Interviewer: The target is the regulatory protein RecX from Candidatus Amoebophilus, possibly just one domain of it: MRSSETYLIAKQKLSDYCSYQERSKAEVLSKLQTYKNLSPAEVEQIIQELIAENFLNEKRYIAAFVHGKFSIKKWGKLKIHHVLTSKHIASQLIQQALSEIPDEVYQQTIQDLIQKKLATLKTPINAAIQKKVVNYLLQKGYEYELIRENLQAILQQEKL

The starting binder is an antibody Fv: VH: EVQLQESGPGLAKPSQTLSLTCSVTGSSITKGFWNWIRKFPGNKLEYMGYIRSGGKTYYNPSLKSQISITRDTSKNHYYLQLNSVTTEDTATYYCARRNDVQPNFQVWGTGTTVTVSS VL: DIVLTQSPASLPVSLGQRATISCRASKSLNVSFFVLLHWYQQKPGQPPKPLIYLAKYLDSGVPARFSGSGSGTDFTLNIHPVEEEDAATYYCQHSLSSLRTFGGGTKLEIK

Predicted structure:
């Protein structure tokens, strides 16, 4: 297959790929590298065309990613930031998207996760149980000081 | 662009209360973490504490009986108060901002040196 | 308290060579797949400047000749090639808990 035919086929396939769901530039680049007859210049040109035709939009991708990971998977900002960084997204775009999460919503999510985790442990709350809860939320990417503040607030409320 | 600037007396006497101001431009102090760090003459850095969203504070346990961090959101200033100072409190005092998406201190003030001596 | 031990305390290096600075923590700084260890550069008369966060990511405006590595308790800051403007004191710092602590610093000197 000639390079110009490969170009047109790759462009159409990547347009469909982006139409199916939001894609990062890294995902598009990885898919394009499966086409052996494309030069680096042709790969870049296809990416620029996808951007110009609004098939590929990094801000739209980041917004969808943050919503899915925070609102649904309940990931903390540290984990979302780390994974988006590993996808070669610029730190300022990540910071902008994460800063749009309202603090009240973020704190309530931490409290809900703490309460759910405590309920599943079904034991009197002691230092070992508190460590398990803290480690659980750390693994989801929440900030230590926020976990501790919300845990202490919940422990005060559970004095019955 | 966020900028922080410390101000303070330069000189204090033992047993006095040390009061420092951090003046902030380019961001509201109602969001993020607003910290105090000091550097001793031997180049050792010590984290002192923060004030954050909602006026909530954290203090280094070694300082908890001496330290108070407060803010004035209308002036966009936050403050360090350190009671009953000794010569061991001689240091350069920095204010520093941590945003809520990265765990390190992103922006530092230029520092203000305080000497505690008779 | 988490103790961070830096070595060496003073590091003379020739222009164009590699500088290697070590930071050792008294407990693991790993959380999930990321590491809560950060590096700062401080020149005389200036505040500390953020250099590397999460052990390996460059802060904004930091040249590619800086790199960080390590996990668990052992971390390294590398500078290659060393340039004149790199003469400074370098600090590691952890954020595993609300009480942040710093390493004792490493003074990089150009011979």
């Amino acid at each position: 297959m000639r390079s110009s035919e490969t170009y047109l086929i790759a462009k159409q396939k990547l347009s469909d790929y982006c139409s199916y769901q939001e894609r990062s530039k890294a995902e598009v680049l990885s898919k394009l590298q499966t086409y052996k007859n494309l030069s680096p210049a042709e790969v870049e040109q296809i990416i620029q065309e996808l951007i110009a035709e609004n098939f590929l939009n990094e801000k739209r991708y980041i917004a969808a990613f943050v919503h899915g990971k925070f609102s649904i998977k309940k990931w903390g900002k540290l984990k979302i930031h780390h994974v988006l960084t590993s996808k070669h997204i610029a730190s300022q775009l990540i910071q902008q998207a994460l800063s749009e999460i309202p603090d009240e919503v973020y704190q309530q999510t931490i409290q809900d996760l703490i309460q759910k985790k405590l309920a599943t442990l079904k034991t009197p709350i002691n230092a070992a149980i508190q460590k398990k809860v803290v480690n659980y939320l750390l693994q989801k990417g929440y900030e230590y000081e926020l976990i501790r503040e919300n845990l202490q607030a919940i422990l005060q409320q559970e004095k019955l | 662009e966020v900028q922080l600037q410390e101000s303070g007396p330069g000189l204090a006497k033992p047993s006095q209360t040390l009061s420092l101001t951090c003046s902030v431009t380019g961001s509201s102090i109602t969001k993020g973490f607003w910290n105090w760090i000091r550097k001793f003459p031997g180049n050792k850095l010590e984290y002192m504490g923060y004030i954050r969203s909602g006026g909530k504070t954290y203090y280094n346990p070694s300082l908890k009986s001496q330290i108070s961090i407060t803010r004035d959101t209308s002036k966009n200033h936050y403050y360090l108060q350190l009671n009953s100072v000794t010569t061991e409190d001689t240091a350069t005092y920095y204010c520093a901002r941590r945003n809520d998406v990265q765990p390190n201190f992103q922006v530092w003030g230029t520092g203000t040196t305080v000497t505690v001596s008779s | 308290d988490i103790v961070l031990t830096q070595s060496p305390a003073s590091l003379p290096v020739s222009l164009g060579q590699r500088a290697t600075i070590s930071c050792r923590a008294s407990k693991s700084l790993n959380v999930s797949f990321f590491v809560l260890l950060h590096w700062y550069q401080q020149k005389p008369g200036q505040p500390p400047k953020p250099l590397i966060y999460l052990a390996k990511y460059l802060d904004s405006g930091v040249p590619a000749r800086f790199s960080g590595s390590g996990s668990g308790t052992d971390f390294t800051l590398n500078i290659h090639p060393v340039e004149e403007e790199d003469a400074a004191t370098y600090y590691c710092q952890h954020s595993l808990s609300s009480l942040r602590t710093f390493g004792g610093g490493t003074k990089l000197e150009i011979k």

Where do they meet?

Designer: On a mostly helical surface of RecX that includes Lys77 to Ser86, a stretch around Gln95, and Leu138 to Glu149. Numbering is sequential along each chain. Binder residues carry VH or VL, and all others are the target's. Every structure and outcome here is a computer prediction, with no measurement behind it.

Interviewer: The framework residue VL Tyr53 rests against His81. Does VL Y53S make this a better binder in the predictions?

Designer: No, a worse one, so we keep the starting design as the baseline. No reliable pose emerges. Serine is probably too small to cover His81 as an aromatic ring does.

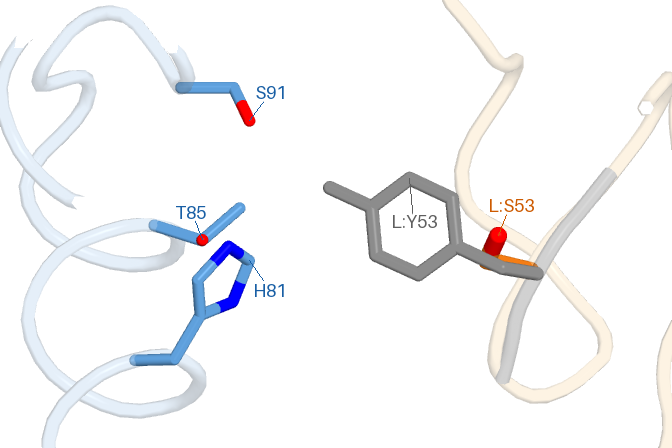
VL Y53S, overlaid on the earlier pose, with the old side chain gray, the new one orange, and target His81, Thr85 and Ser91 blue. These views use one predicted model apiece and draw its polar contacts as dashes; the text counts only contacts that most of the models share.

Interviewer: VL Tyr57, in CDR-L2, lies against His82 and Thr85. Is predicted binding preserved, improved, or reduced following VL Y57H?

Designer: Reduced, and the baseline stays. This design has no dependable placement on the target, so there are no new contacts to explain the loss.

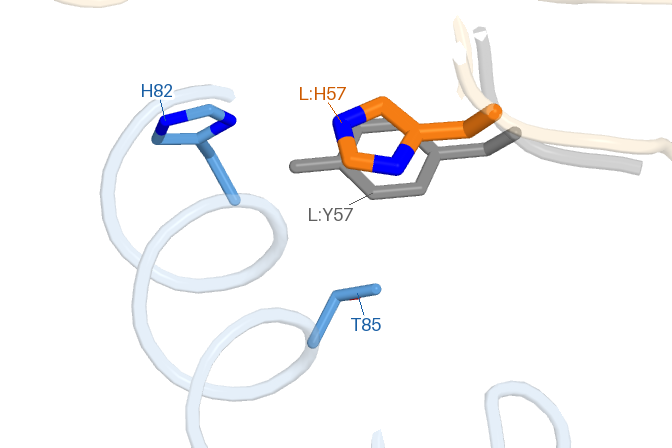
VL Y57H beside target His82 and Thr85.

Interviewer: VH Gln102, in CDR-H3, touches His81 and hydrogen-bonds to Ser91 and Gln95. VL Ser32, in CDR-L1, meets Gln139 with a backbone hydrogen bond. Do VH Q102H and VL S32D together push expected affinity up or down?

Designer: Up, and both enter the baseline. VH His102 leans on Gln95, while VL Asp32 forms a salt bridge with Lys79. Nearby, VL Val31 reaches Gln139 and VL Tyr53 reaches Thr85, though VH Pro103 eases off Leu78 and VH Asp100 comes near the like charge of target Asp103. The new charge pair may be the benefit, but neither swap is tested alone.

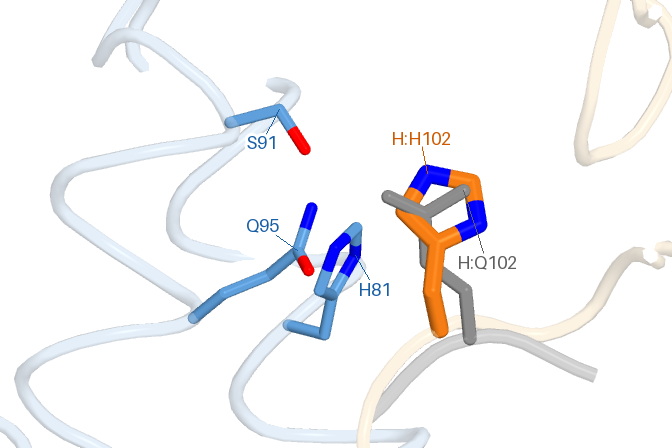
VH Q102H with target His81, Ser91 and Gln95.

Interviewer: VH Asn99, in CDR-H3, hydrogen-bonds to Gln95. True or false: compared with the baseline, VH N99M changes modelled binding very little.

Designer: False; predicted binding deteriorates sharply, and the complex is uncertain. Methionine is longer and lacks asparagine's amide, so it probably cannot maintain that polar link.

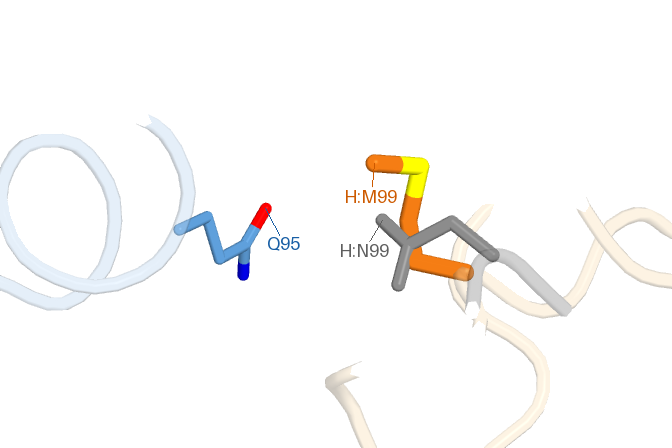
VH N99M near target Gln95.

Interviewer: In the same loop, VH Pro103 only grazes Leu78 and His81. Assess whether VH P103Y damages binding.

Designer: It does; predicted binding suffers badly, with no trustworthy pose. Proline restricts the backbone, so it may matter more for loop shape than for contact. Tyrosine may also be too bulky here.

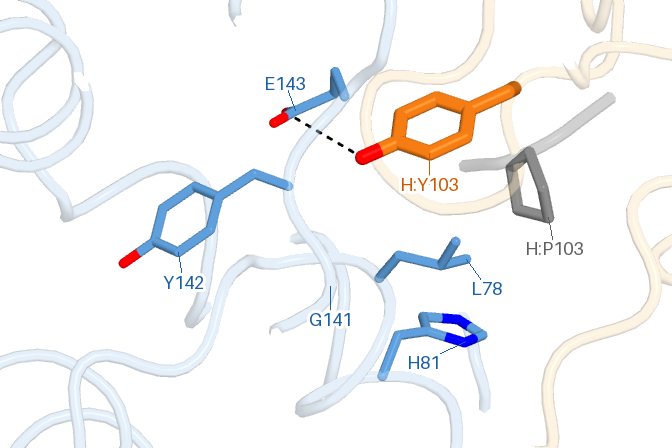
VH P103Y among target Leu78, His81, Gly141, Tyr142 and Glu143.

Interviewer: Back to VH Asn99 and its hydrogen bond with Gln95. Does VH N99R make a better binder?

Designer: No, a far worse one is predicted, without a settled pose. Arginine can donate hydrogen bonds, but it is long and charged. Taken with methionine, it suggests that this position needs a short polar side chain.

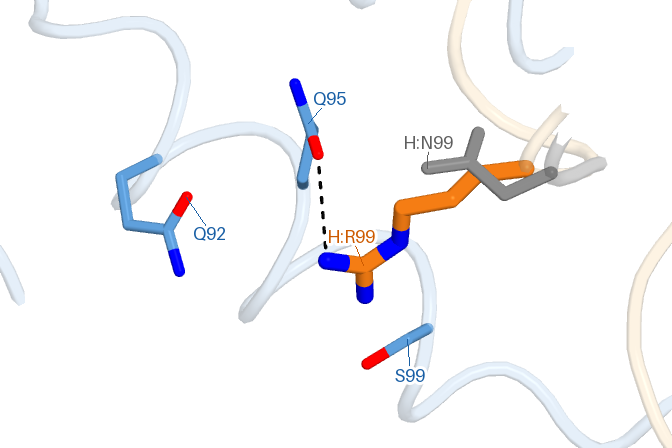
VH N99R with target Gln92, Gln95 and Ser99.

Interviewer: VH Lys56, in CDR-H2, touches Glu149. VH Asp100, in CDR-H3, pairs with Lys77 but sits near target Asp103. Is binding preserved, improved, or reduced following VH K56I with VH D100T?

Designer: Greatly reduced, by the prediction, and the binder cannot be placed reliably. The design removes a positive charge beside a glutamate and a negative one beside a lysine. Either loss, or both, could be responsible.

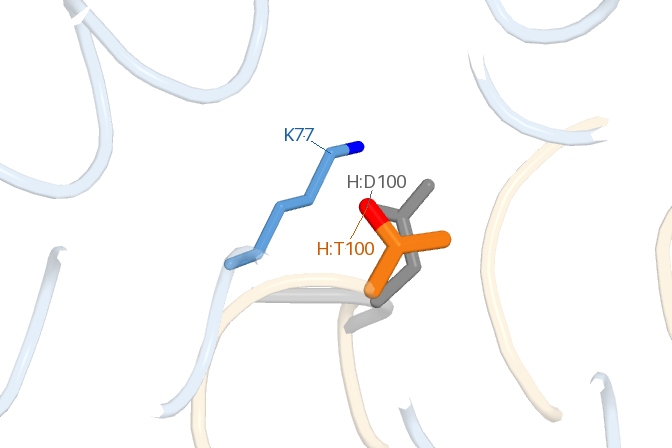
VH D100T beside target Lys77.

Interviewer: VH Tyr50, in CDR-H2, presses against Glu145, and VH Pro103 brushes Leu78 and His81. I'd welcome your opinion on whether VH Y50P with VH P103F pushes affinity up or down.

Designer: Far down in the prediction, with no clear binding arrangement. A new proline could distort the strand at VH position 50, and phenylalanine again puts a large ring at VH position 103. Their effects can't be separated.

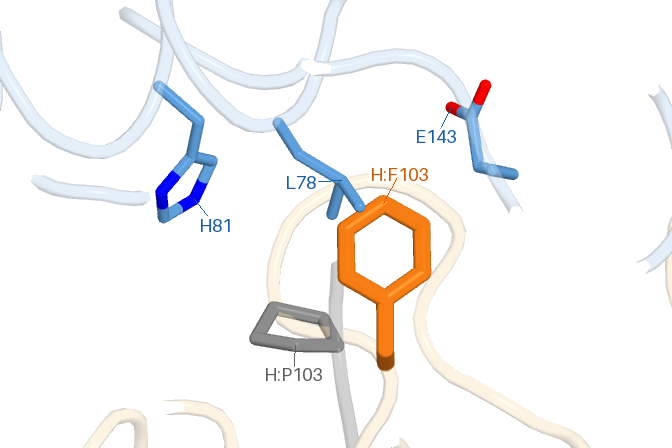
VH P103F, overlaid on the earlier pose, with target Leu78, His81 and Glu143.

Interviewer: VH Arg52, in CDR-H2, contacts Leu146 and forms a salt bridge with Glu149. True or false: VH R52Y changes binding very little.

Designer: False; computed binding falls steeply, and no convincing pose appears. Tyrosine has no positive charge to offer Glu149, which is the likely cost.

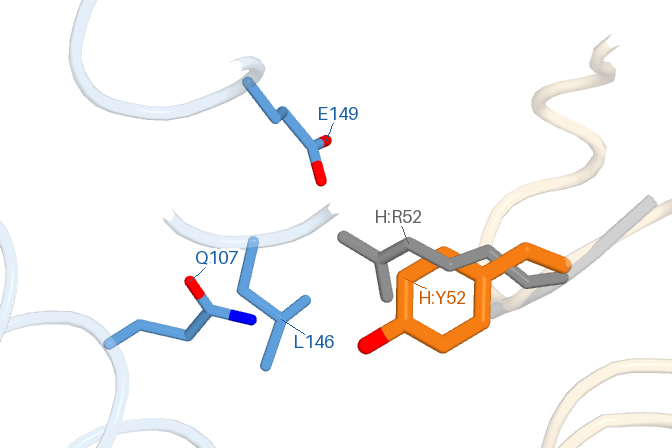
VH R52Y with target Gln107, Leu146 and Glu149.

Interviewer: VL Val31, in CDR-L1, sits against Leu138 and Gln139. Assess whether VL V31G damages binding.

Designer: It does; expected binding suffers heavily, and the pose is unresolved. Glycine removes the side chain altogether and may leave the loop too flexible. The baseline still carries only VH Q102H and VL S32D.

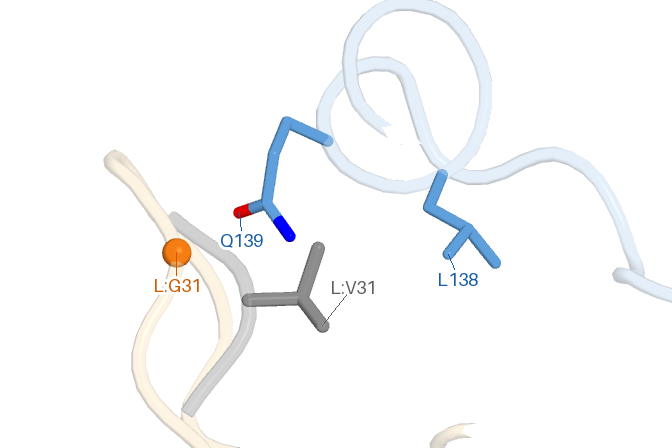
VL V31G beside target Leu138 and Gln139.

Interviewer: In that baseline, VL Tyr57 still lies against His82 and Thr85. Does VL Y57H make this version a better binder?

Designer: Yes, a far better one in the prediction, and it joins the baseline. VL His57 keeps both contacts and adds a hydrogen bond to His82. VH Val101 reaches Ser99, VH Pro103 returns to Leu78, and VL Asp32 gains a backbone hydrogen bond to Gln139. VH Asp100 leaves both Lys77 and target Asp103, and VL Tyr53 no longer packs against Thr85.

The same swap hurts the starting design, so its value depends on one or both of the swaps adopted since. Perhaps they seat the loops where histidine's smaller, polar ring can make its bond.

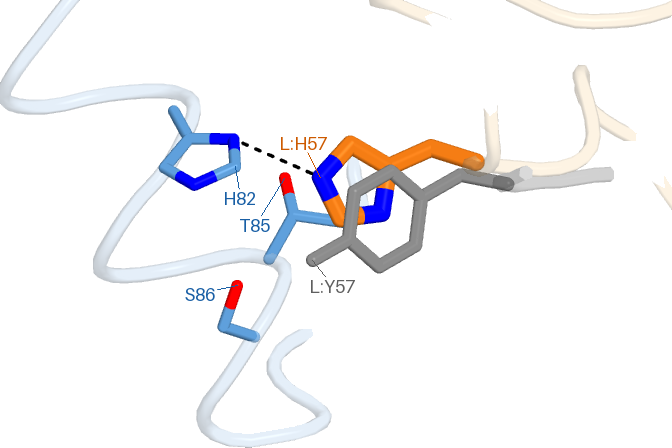
VL Y57H with target His82, Thr85 and Ser86.

Interviewer: VL Val31 still touches Leu138 and Gln139. Is binding preserved, improved, or reduced following VL V31A?

Designer: Preserved, as modelled, so the baseline keeps valine. Alanine only skims those residues, while VL Asp32 settles against Gln139 and VL Phe34 against Gly141. A small side chain seems sufficient, although the glycine result comes from a different baseline.

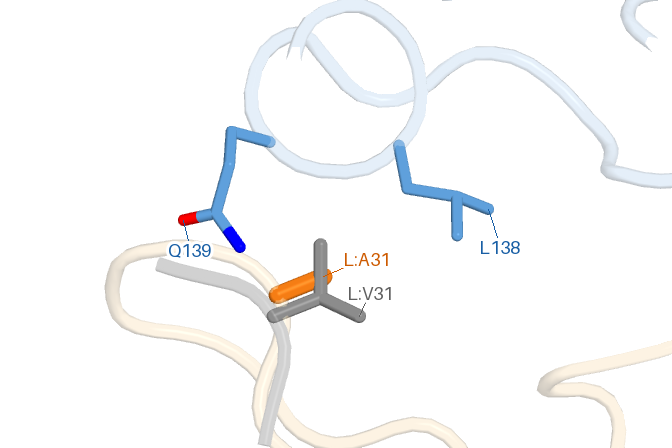
VL V31A beside target Leu138 and Gln139.

Interviewer: VL Phe34, in CDR-L1, nestles against Leu78, Lys79 and His82. In your opinion, does VL F34L push predicted affinity up or down?

Designer: Neither direction, it seems, and phenylalanine stays. Leucine touches the same residues, while VL Asp32 trades its backbone hydrogen bond with Gln139 for simple packing. Hydrophobic bulk probably matters more here than an aromatic ring.

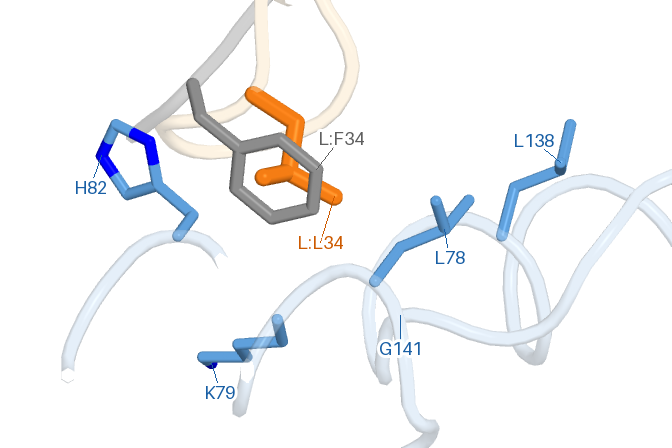
VL F34L among target Leu78, Lys79, His82, Leu138 and Gly141.

Interviewer: VH Gln106, in CDR-H3, has no consistent target contact, and VL Leu54, in CDR-L2, touches His82. True or false: VH Q106L with VL L54I changes computed binding very little.

Designer: True, and neither is carried forward. VL Ile54 stays against His82, VH Leu106 just brushes Gln95, and VL Val31 loses touch with Gln139. A conservative swap and a peripheral one apparently alter little together.

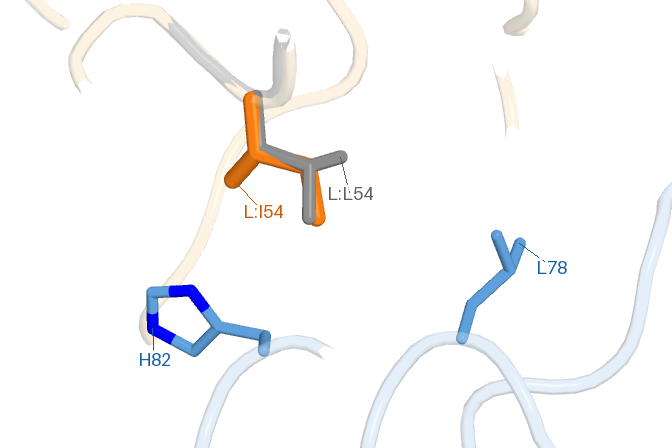
VL L54I with target Leu78 and His82.

Interviewer: VH Arg52 holds its salt bridge with Glu149, while VH Gln106 remains largely clear of the target. Assess whether VH R52L with VH Q106T damages binding.

Designer: It does; predicted binding suffers. VH Leu52 touches Glu149 without pairing with its charge, and VH Thr106 finds no lasting partner. The hydrogen bonds from VH Tyr50 to Glu149 and VH Asn99 to Gln95 disappear, as does VH Val101's contact with Lys77. New contacts from VH Phe33 to Leu146 and VH Tyr58 to Arg148 don't compensate, even with VH Asp100 bridging to Lys77 again. Losing arginine is the likelier cause, given VH R52Y, but this pair doesn't isolate it.

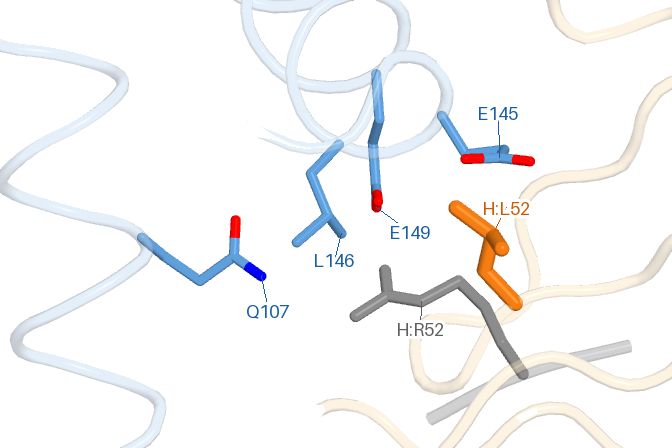
VH R52L with target Gln107, Glu145, Leu146 and Glu149.

Interviewer: In the baseline, VH Tyr50 lies against Glu145 and hydrogen-bonds to Glu149. Does VH Y50W make a better binder?

Designer: No, a much worse one is predicted. Tryptophan still meets Glu145 but loses the bond to Glu149. VH Arg52 also stops packing against Glu149, VL Asp32 loses its backbone bond to Gln139, and VH Asp100 approaches target Asp103. The missing hydroxyl and the larger ring may both disturb the fit.

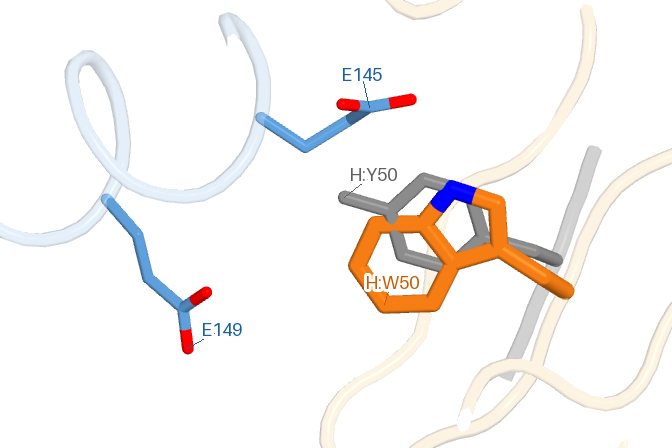
VH Y50W beside target Glu145 and Glu149.

Interviewer: VL Tyr53 now rests on His81 and hydrogen-bonds to Thr85. Is binding preserved, improved, or reduced following VL Y53F?

Designer: Improved, in the prediction, and the swap is kept. The ring stays on His81 without the bond to Thr85. VL His57 gains contact with Ser86, and VL Val31 slips off Gln139. Alongside the serine result, this suggests that the ring is the useful part, and dropping the hydroxyl may let its neighbours settle better.

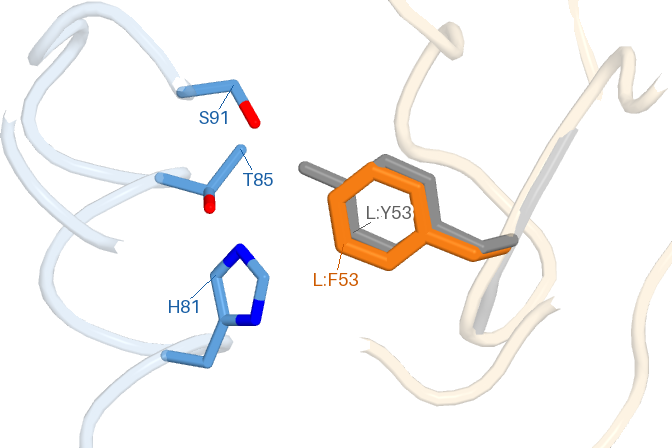
VL Y53F with target His81, Thr85 and Ser91.

Interviewer: Which design comes out best overall?

Designer: The one combining VH Q102H, VL S32D, VL Y53F and VL Y57H. It has a confidently modelled interface and is predicted to bind far better than the start: VH: EVQLQESGPGLAKPSQTLSLTCSVTGSSITKGFWNWIRKFPGNKLEYMGYIRSGGKTYYNPSLKSQISITRDTSKNHYYLQLNSVTTEDTATYYCARRNDVHPNFQVWGTGTTVTVSS VL: DIVLTQSPASLPVSLGQRATISCRASKSLNVDFFVLLHWYQQKPGQPPKPLIFLAKHLDSGVPARFSGSGSGTDFTLNIHPVEEEDAATYYCQHSLSSLRTFGGGTKLEIK

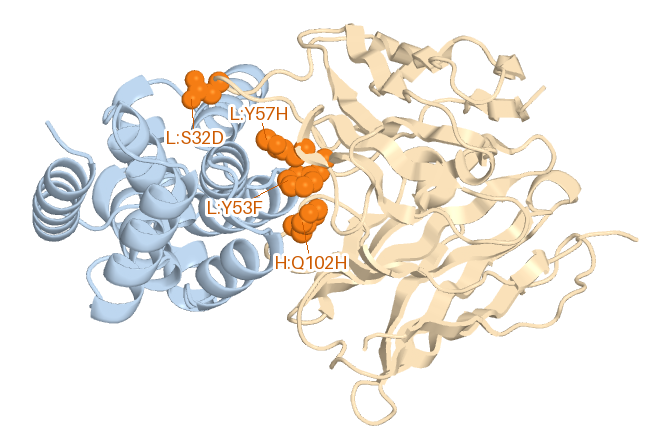
The whole final complex, with the target pale blue, the binder pale orange, and side chains that differ from the start as orange spheres.

Interviewer: So what does this target want from a binder?

Designer: At Glu145 and Glu149, the predictions favor positive charges and hydrogen-bond donors, notably VH Arg52 and VH Tyr50. VH Lys56, VH Arg98 and VL Arg100 add salt bridges there, though none is tested alone. Near Gln95 and Leu78, they favor the short amide of VH Asn99 and the compact VH Pro103. VH His102 is favored as a pair with VL Asp32, which answers the charge of Lys79.

Along Leu78 to Ser86, they favor hydrophobic cover from VL Phe33, phenylalanine or leucine at VL position 34, and a plain aromatic ring at VL position 53. Histidine suits VL position 57 once VH His102 and VL Asp32 are present. They argue against removing the charge at VH position 52, putting long or bulky side chains at VH positions 99 and 103, enlarging VH Tyr50, or shrinking VL position 53 to serine or VL position 31 to glycine.